Student: What surface does the binder cover on this target, the calmodulin-dependent protein kinase from Gigaspora margarita?

Tutor: A mostly helical face, rich in tyrosines, with a few acidic side chains and neighbouring loops. Structures and effects on binding alike are computed here, not measured.

Student: The target sequence is MNNINLGYNYEHGIGVEKDVHKAFIYYQESAEMGHANGTFSVGYCYHYGIGVDKDEHKAFIYYQKSAEMGHVGGTDNVGYCYEYGFGVEKDENKA

The binder is a nanobody, starting as DVQLVESGGGLVQPGGSLRLSCAASESISSLFLIAWYRQGPGEQRELVAVIYARGGTDYADSVKGRFTISRDNAKNMVYLLMSNLRPEDTAVYYCNRGHGGPWGQGTQVTVSS

Structure prediction before any mutation:
């Protein structure tokens, strides 16, 4: 079972006691290994404060990185970030 | 804080179609994603399909080409259209906003000849 699956299980309490801090750590490790889904999940954690303090700019950075890796959710969320100025200066041309 | 309620499950024959609904208590336009998950007998809950705020979608390999997730922000609804159903698709289906929020009761889909 890879680190992204472990993060998911801890976030949702699947087969283990729910632990969002462990979830974030596993997602972070997955991102550090270059996995697009892990990178997106780190952005999501910063976006909603899951296992880590909310940070809109870091959320945007990780969504952007995941988008560069081809992640559909990353691409979608980067557009949202520019459209509404979430974690980055609003820019309708890049939205 | 958003409540998501699943419906539309039922008994269907292999090869059949079924549309599941996910009704939200609040606007879904502010949610960055909504996803369908499923849990078969004795199995772990697994991700099936995701729809993002601007309409991007992603699917588990096992359902690509057969399932379609969609959203209607005006009605605060997310749908899962399931086509060409197989016995392996038998599960309780849940919709969720993709973070550690509460799970609903789900809706049972049974594919049996």
């Amino acid at each position: 079972m890879n680190n992204i699956n472990l993060g998911y299980n801890y976030e949702h309490g699947i087969g283990v006691e729910k632990d969002v801090h462990k979830a974030f750590i596993y997602y972070q490790e997955s991102a550090e290994m270059g996995h697009a889904n892990g990178t997106f999940s780190v952005g999501y954690c910063y976006h909603y404060g899951i296992g880590v303090d909310k940070d809109e700019h870091k959320a945007f950075i990780y969504y952007q990185k995941s988008a560069e890796m081809g992640h559909v959710g990353g691409t979608d969320n980067v557009g949202y970030c520019y459209e509404y100025g979430f974690g980055v200066e609003k820019d309708e041309n890049k939205a | 804080d958003v409540q998501l309620v699943e419906s539309g499950g039922g008994l269907v024959q292999p090869g059949g179609s079924l549309r599941l609904s996910c009704a939200a208590s609040e606007s879904i336009s502010s949610l960055f994603l909504i996803a369908w998950y499923r849990q078969g007998p004795g199995e772990q809950r697994e991700l099936v399909a995701v729809i993002y705020a601007r309409g991007g979608t992603d699917y588990a390999d096992s359902v690509k080409g057969r399932f379609t997730i969609s959203r209607d922000n005006a009605k605060n609804m997310v749908y899962l259209l399931m086509s060409n159903l197989r016995p392996e698709d038998t599960a309780v289906y849940y919709c969720n906003r993709g973070h550690g929020g509460p799970w609903g009761q789900g809706t049972q889909v049974t594919v049996s000849s």

Both are numbered sequentially, with no antibody scheme. What does G100L in the binder's CDR3 do? The glycine only grazes the target's E11, H12 and K18.

Tutor: The modelled interaction is essentially unchanged, so the starting design remains the template, the best so far on which each variant is built. The pose is too uncertain to assign contacts to the leucine.

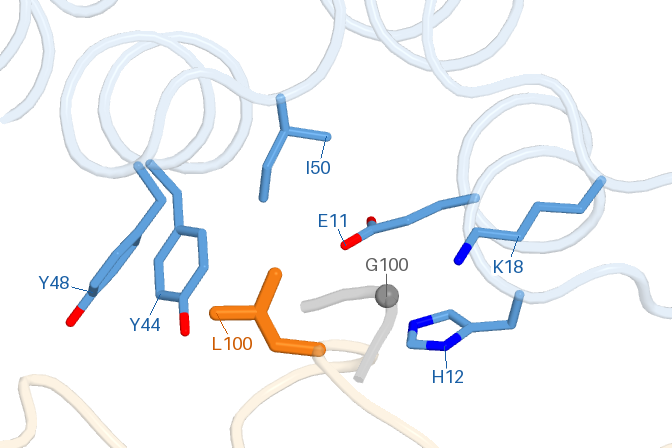
G100L overlaid on the earlier pose near target E11, H12 and K18, with the old side chain gray, the new one orange and target residues blue. The close-ups each come from a single predicted structure, whose polar contacts are dashed; some don't hold up in repeat predictions, and the text doesn't count them.

Student: And F32L/Y52H? F32 in CDR1 rests on the target's H47, N77 and Y80, while Y52 in CDR2 lies against F40, V72, G73 and D76.

Tutor: This variant is less likely to bind, by the model, and has no reliable pose. Shrinking both aromatics may cost contact area, but their effects can't be separated.

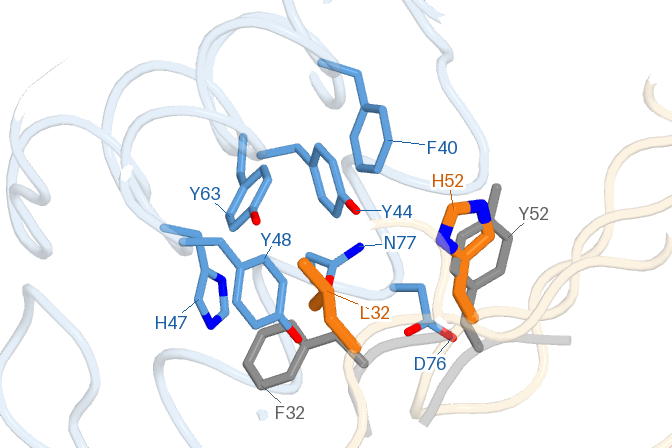
F32L/Y52H with target F40, H47, D76 and N77.

Student: What about T57V in CDR2, where the threonine just brushes the target's V72?

Tutor: The modelled interaction holds level, and the template stays. Valine swaps a hydroxyl for a methyl at similar size, but no dependable pose shows where it sits.

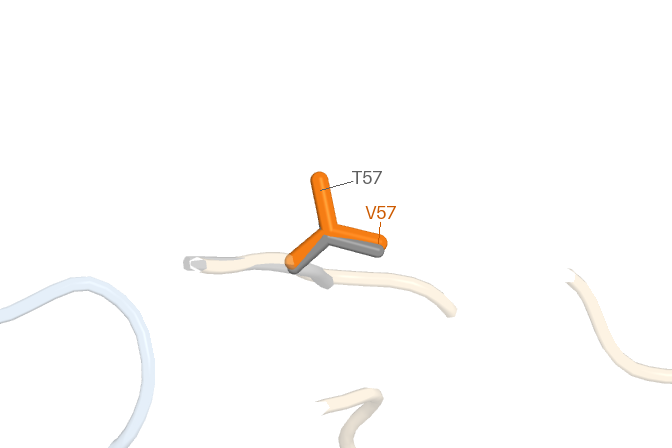
T57V, with no target residue close enough to draw.

Student: Take S30H/F32W in CDR1. S30 has no steady partner, and F32 meets the target's H47, N77 and Y80.

Tutor: The modelled interaction gets much stronger, making this the template. H30 hydrogen-bonds through its backbone to Y80, and W32 keeps the old contacts while adding C81 and F86. The binder's L33 and W103 lose their contacts. The larger indole plausibly fills the site better, though this variant alone can't divide the credit.

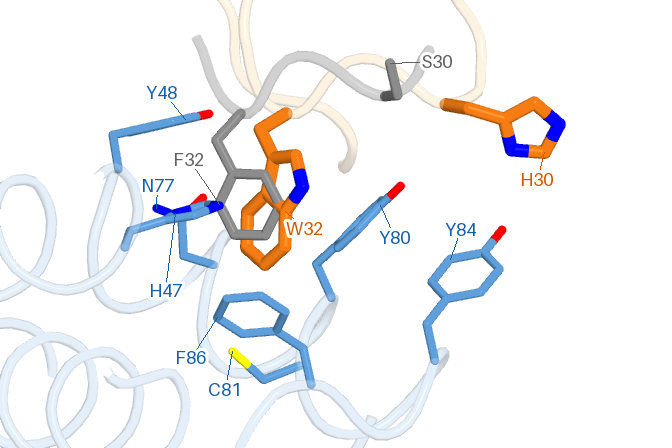
S30H/F32W with target H47, Y80, C81 and F86.

Student: How does R54G fare? This CDR2 arginine lies along the target's D76, G79 and Y80, forms a salt bridge with E83, and hydrogen-bonds to A95's backbone. Its own backbone bonds to D76.

Tutor: It is far less likely to bind, by the model, and no clear pose emerges. Glycine presumably forfeits both the charge pairing and the long side chain's contact area.

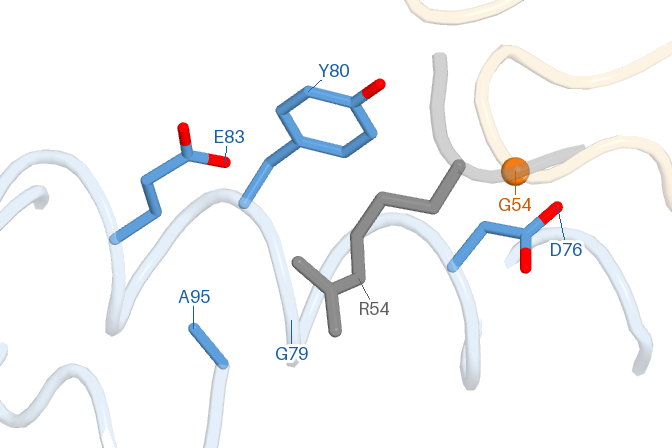
R54G with target D76, Y80, E83 and A95.

Student: And R54K/H99Y? R54 has those same partners. H99 in CDR3 touches the target's Y44, Y48 and I50, with a backbone hydrogen bond to Y44.

Tutor: The modelled interaction weakens sharply, and the pose is uncertain. Keeping a positive charge at 54 doesn't preserve this variant, but either lysine or the bulkier tyrosine could be responsible.

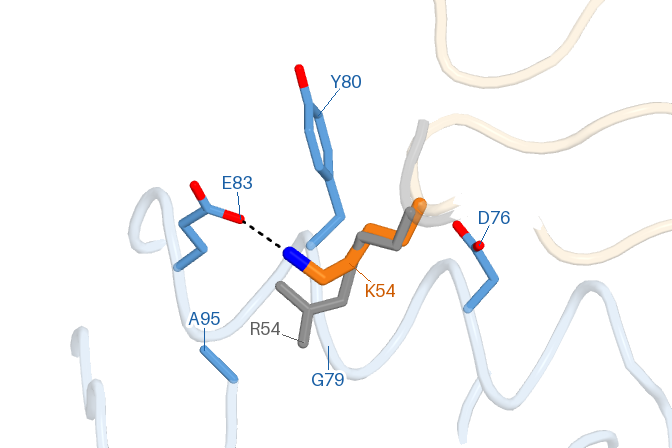
R54K with target D76, E83 and A95.

Student: What if W32F is made alone? The tryptophan contacts the target's H47, N77, Y80, C81 and F86.

Tutor: The modelled interaction gets weaker. Phenylalanine picks up Y63 but loses C81 and F86. The binder's L33 and R97 regain contacts, while H30 loses its bond to Y80. Since histidine is still present at 30, tryptophan appears to earn at least part of the earlier gain.

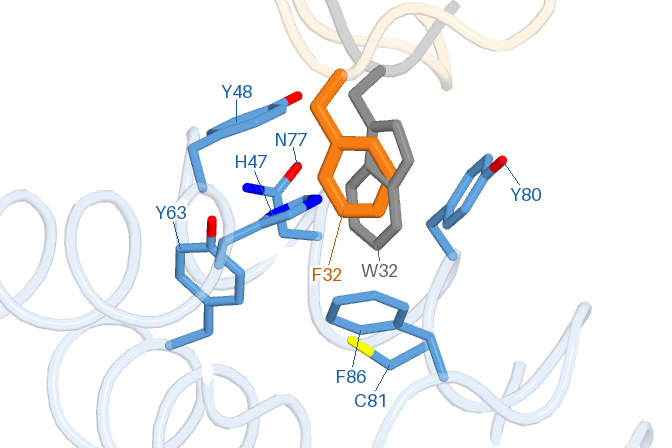
W32F with target H47, Y63, Y80, C81 and F86.

Student: Next is G56E/T57S. G56's backbone hydrogen-bonds to the target's D76, and T57 skims V72.

Tutor: By the model, binding becomes much less likely, with no trustworthy pose. A glutamate could repel D76 or strain the loop, though the serine may contribute too.

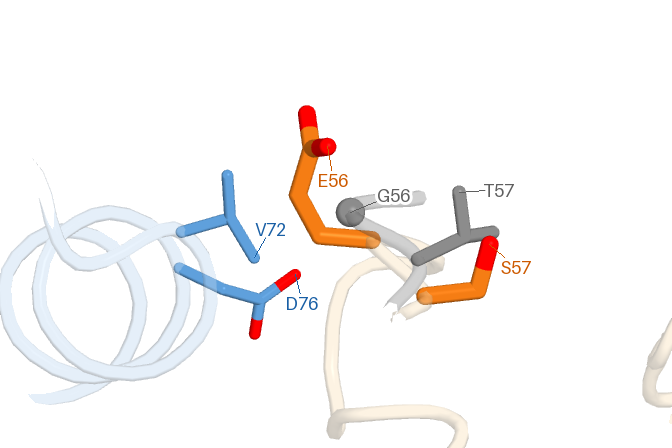
G56E/T57S with target V72 and D76.

Student: What does Y52D do to the ring lying against the target's F40, V72, G73 and D76?

Tutor: The modelled interaction gets far weaker, and the binder's placement is unresolved. Aspartate removes the ring and brings negative charge near D76, and both probably hurt.

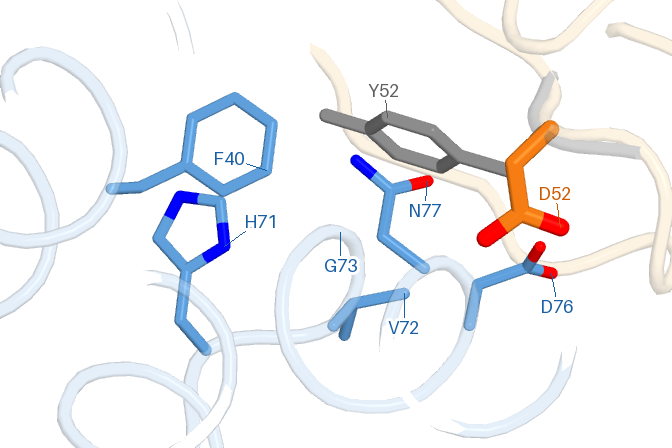
Y52D overlaid on the earlier pose, with target F40, V72, G73 and D76.

Student: And A53H? The alanine touches the target's Y80, and its backbone bonds to D76.

Tutor: This variant is more likely to bind, by the model, and becomes the template. Histidine has the same partners, so the contacts don't explain the gain, although its ring may cover Y80 more fully.

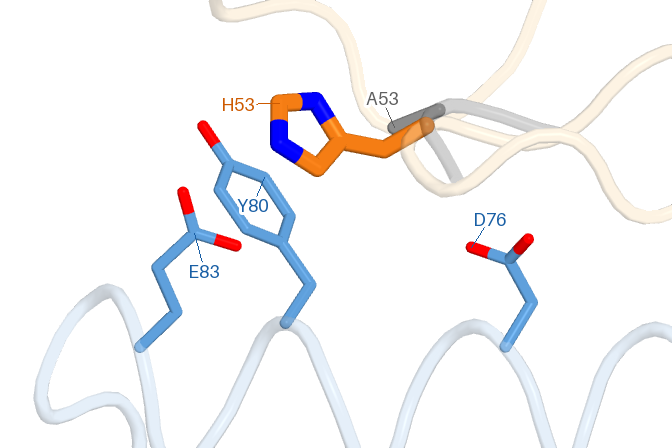
A53H with target D76, Y80 and E83.

Student: How about T57L, again at that faint contact with the target's V72?

Tutor: The modelled interaction strengthens, and the leucine joins the template. It still only grazes V72, but the binder's H53 now hydrogen-bonds to E83 and touches Y84. H99 bonds to Y44 through its side chain instead of its backbone, and R54 leaves Y80. The benefit may be indirect, through how CDR2 settles.

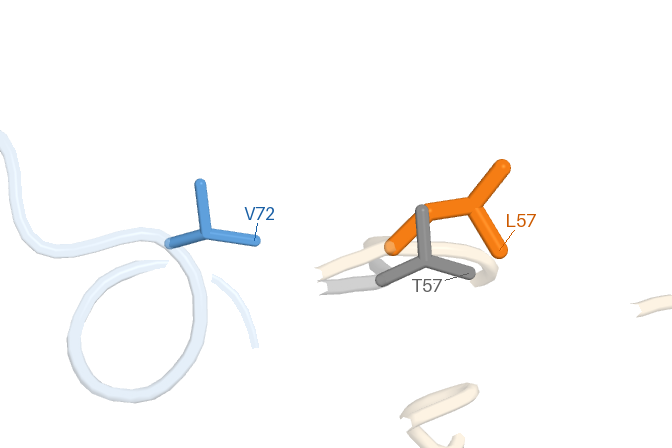
T57L with target V72.

Student: What does W32F do on this template, where W32 still meets the target's H47, N77, Y80, C81 and F86?

Tutor: The modelled interaction is much weaker, with no settled pose. The CDR2 gains apparently can't make up for the smaller ring.

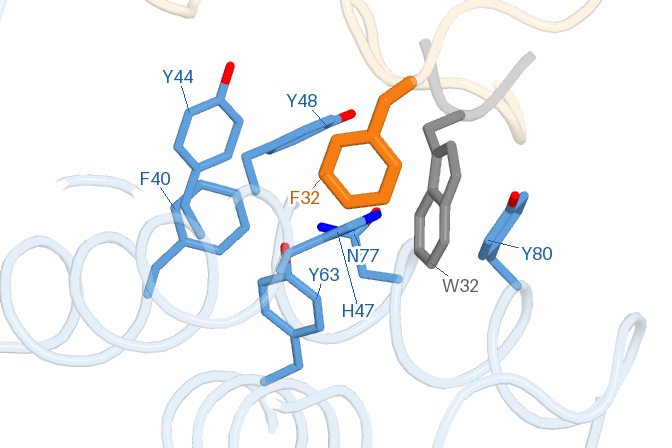
W32F with target H47, Y63, N77 and Y80.

Student: Consider R54I/L57F. R54 engages the target's D76, G79, E83 and A95, and L57 lightly touches V72.

Tutor: This pair is far less likely to bind, by the model, which can't place it reliably. Isoleucine cannot form the salt bridge, a likely cost, but phenylalanine's share is unknown.

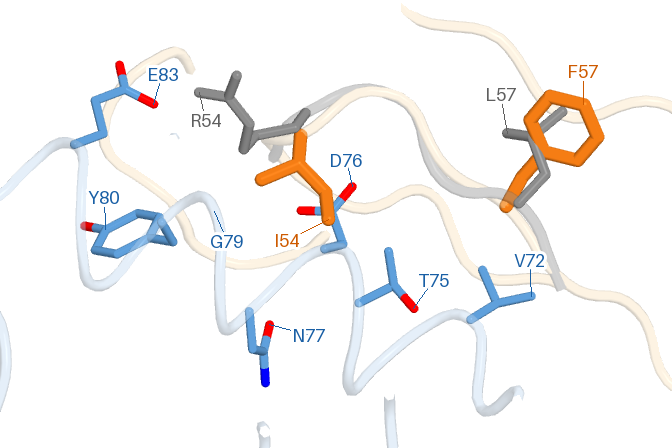
R54I/L57F overlaid on the earlier pose, with target V72, D76, G79 and E83.

Student: And W32F/H53A? W32 occupies its site beside the target's C81 and F86, while H53 touches Y80 and Y84 and bonds to D76 and E83.

Tutor: The modelled interaction weakens greatly. F32 again trades C81 and F86 for Y63. A53 keeps D76 and Y80 but loses E83 and Y84. W32F alone already causes a large drop, so alanine's part is unclear.

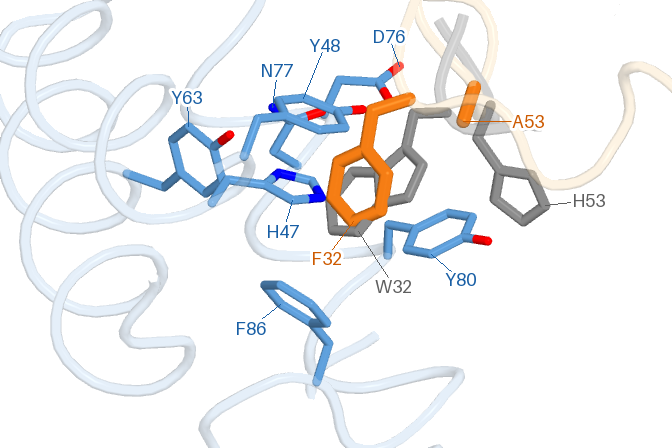
W32F/H53A with target H47, D76, Y80 and F86.

Student: What about L31F in CDR1, where the leucine hardly reaches the target's Y80?

Tutor: Binding is less likely, by the model. Phenylalanine makes no firmer contact. The binder's W32 gains Y84, but H53 loses Y84 and E83, and H99's bond to Y44 reverts to the backbone. The extra bulk may shift neighbouring loops.

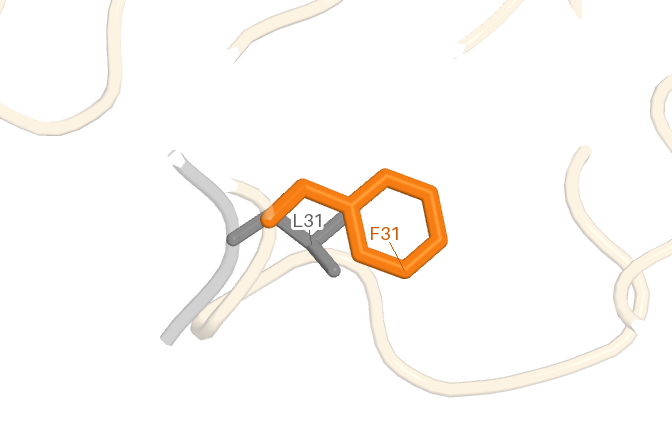
L31F, with no target residue near enough to draw.

Student: Then Y52L/R54K? Y52 now rests on the target's V72, G73 and D76, and R54 spans D76, G79, E83 and A95.

Tutor: A far weaker modelled interaction results, without a convincing pose. Leucine lacks the flat ring and lysine the broad hydrogen-bonding group of arginine. Either loss might matter.

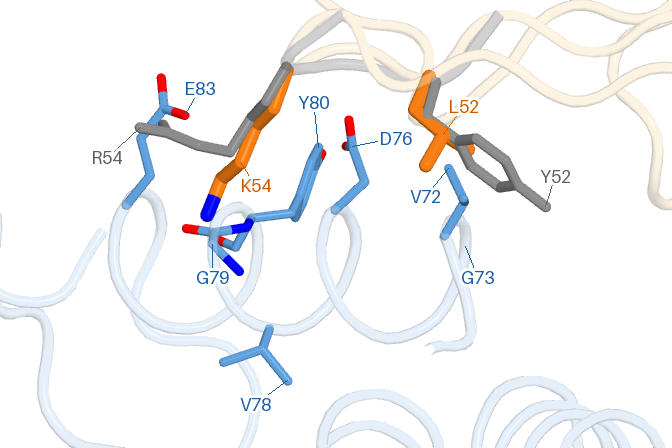
Y52L/R54K overlaid on the earlier pose, with target V72, G73, D76 and E83.

Student: What happens with G55H? The glycine's backbone hydrogen-bonds to the target's D76.

Tutor: The variant is much less likely to bind, by the model. That bond survives, but the binder's H53 loses E83 and Y84, and H99's bond to Y44 moves to the backbone. Glycine may allow a loop shape that histidine disfavors.

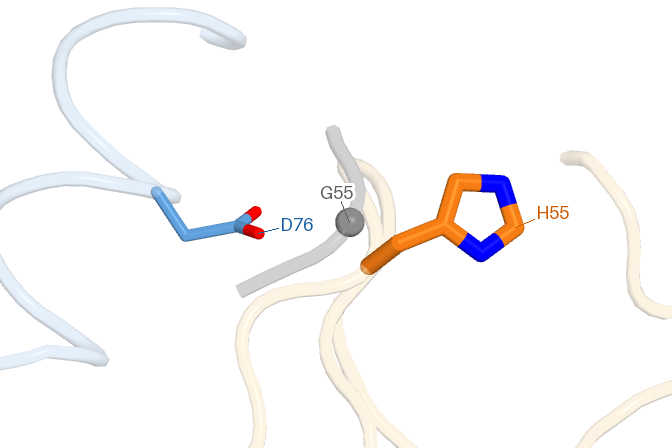
G55H with target D76.

Student: And H99L? The histidine hydrogen-bonds to the target's Y44 and nestles against Y44, Y48 and I50.

Tutor: The modelled interaction gets substantially weaker. Leucine retains only the Y48 contact and a backbone bond to Y44. This patch seems to suit a flat, polar ring better than a branched hydrocarbon.

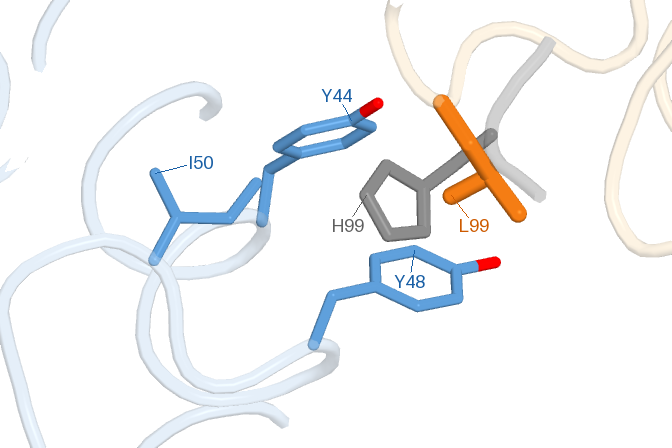
H99L with target Y44, Y48 and I50.

Student: How does L57Y turn out, given leucine's slight contact with the target's V72?

Tutor: By the model, it is far less likely to bind. Tyrosine also only skims V72. The binder's R54 regains Y80 and G98 bonds to Y44, but H53 loses E83 and Y84. With valine neutral and leucine favorable relative to threonine, a rigid ring may be too bulky for this loop arrangement.

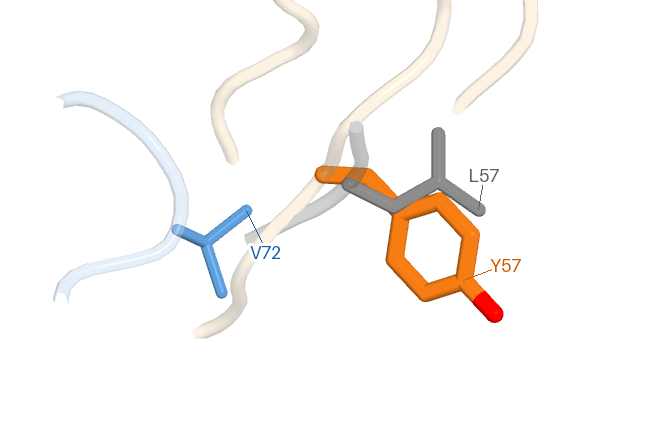
L57Y with target V72.

Student: Which design is best overall?

Tutor: The template carrying S30H/F32W/A53H/T57L. Its modelled interaction is far stronger than the starting design's, and its interface is confidently predicted.

Its sequence is DVQLVESGGGLVQPGGSLRLSCAASESISHLWLIAWYRQGPGEQRELVAVIYHRGGLDYADSVKGRFTISRDNAKNMVYLLMSNLRPEDTAVYYCNRGHGGPWGQGTQVTVSS

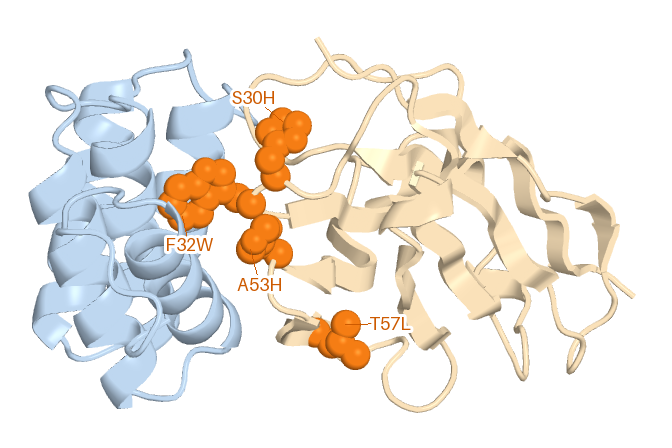
The final complex, with the target pale blue, the binder pale orange and side chains that differ from the start as orange spheres.

Student: So what does this target want from a binder?

Tutor: The predictions favor tryptophan at binder position 32, reaching the target's C81 and F86, and histidine at 99 against Y44, Y48 and I50. In CDR2 they favor backbone hydrogen bonds from 53 through 56 to the target's D76, with tyrosine at 52, histidine at 53 and arginine at 54, the last two engaging E83. Glycine suits 55 and leucine suits 57. H30 and G56 are reasonable to keep, though neither is tested alone.

They disfavor a smaller ring at 32, leucine at 99, losing the arginine, and acidic side chains near D76. They also disfavor the rings tried singly at 31, 55 and 57, each of which coincides with H53 losing its hold on the target's E83 and Y84.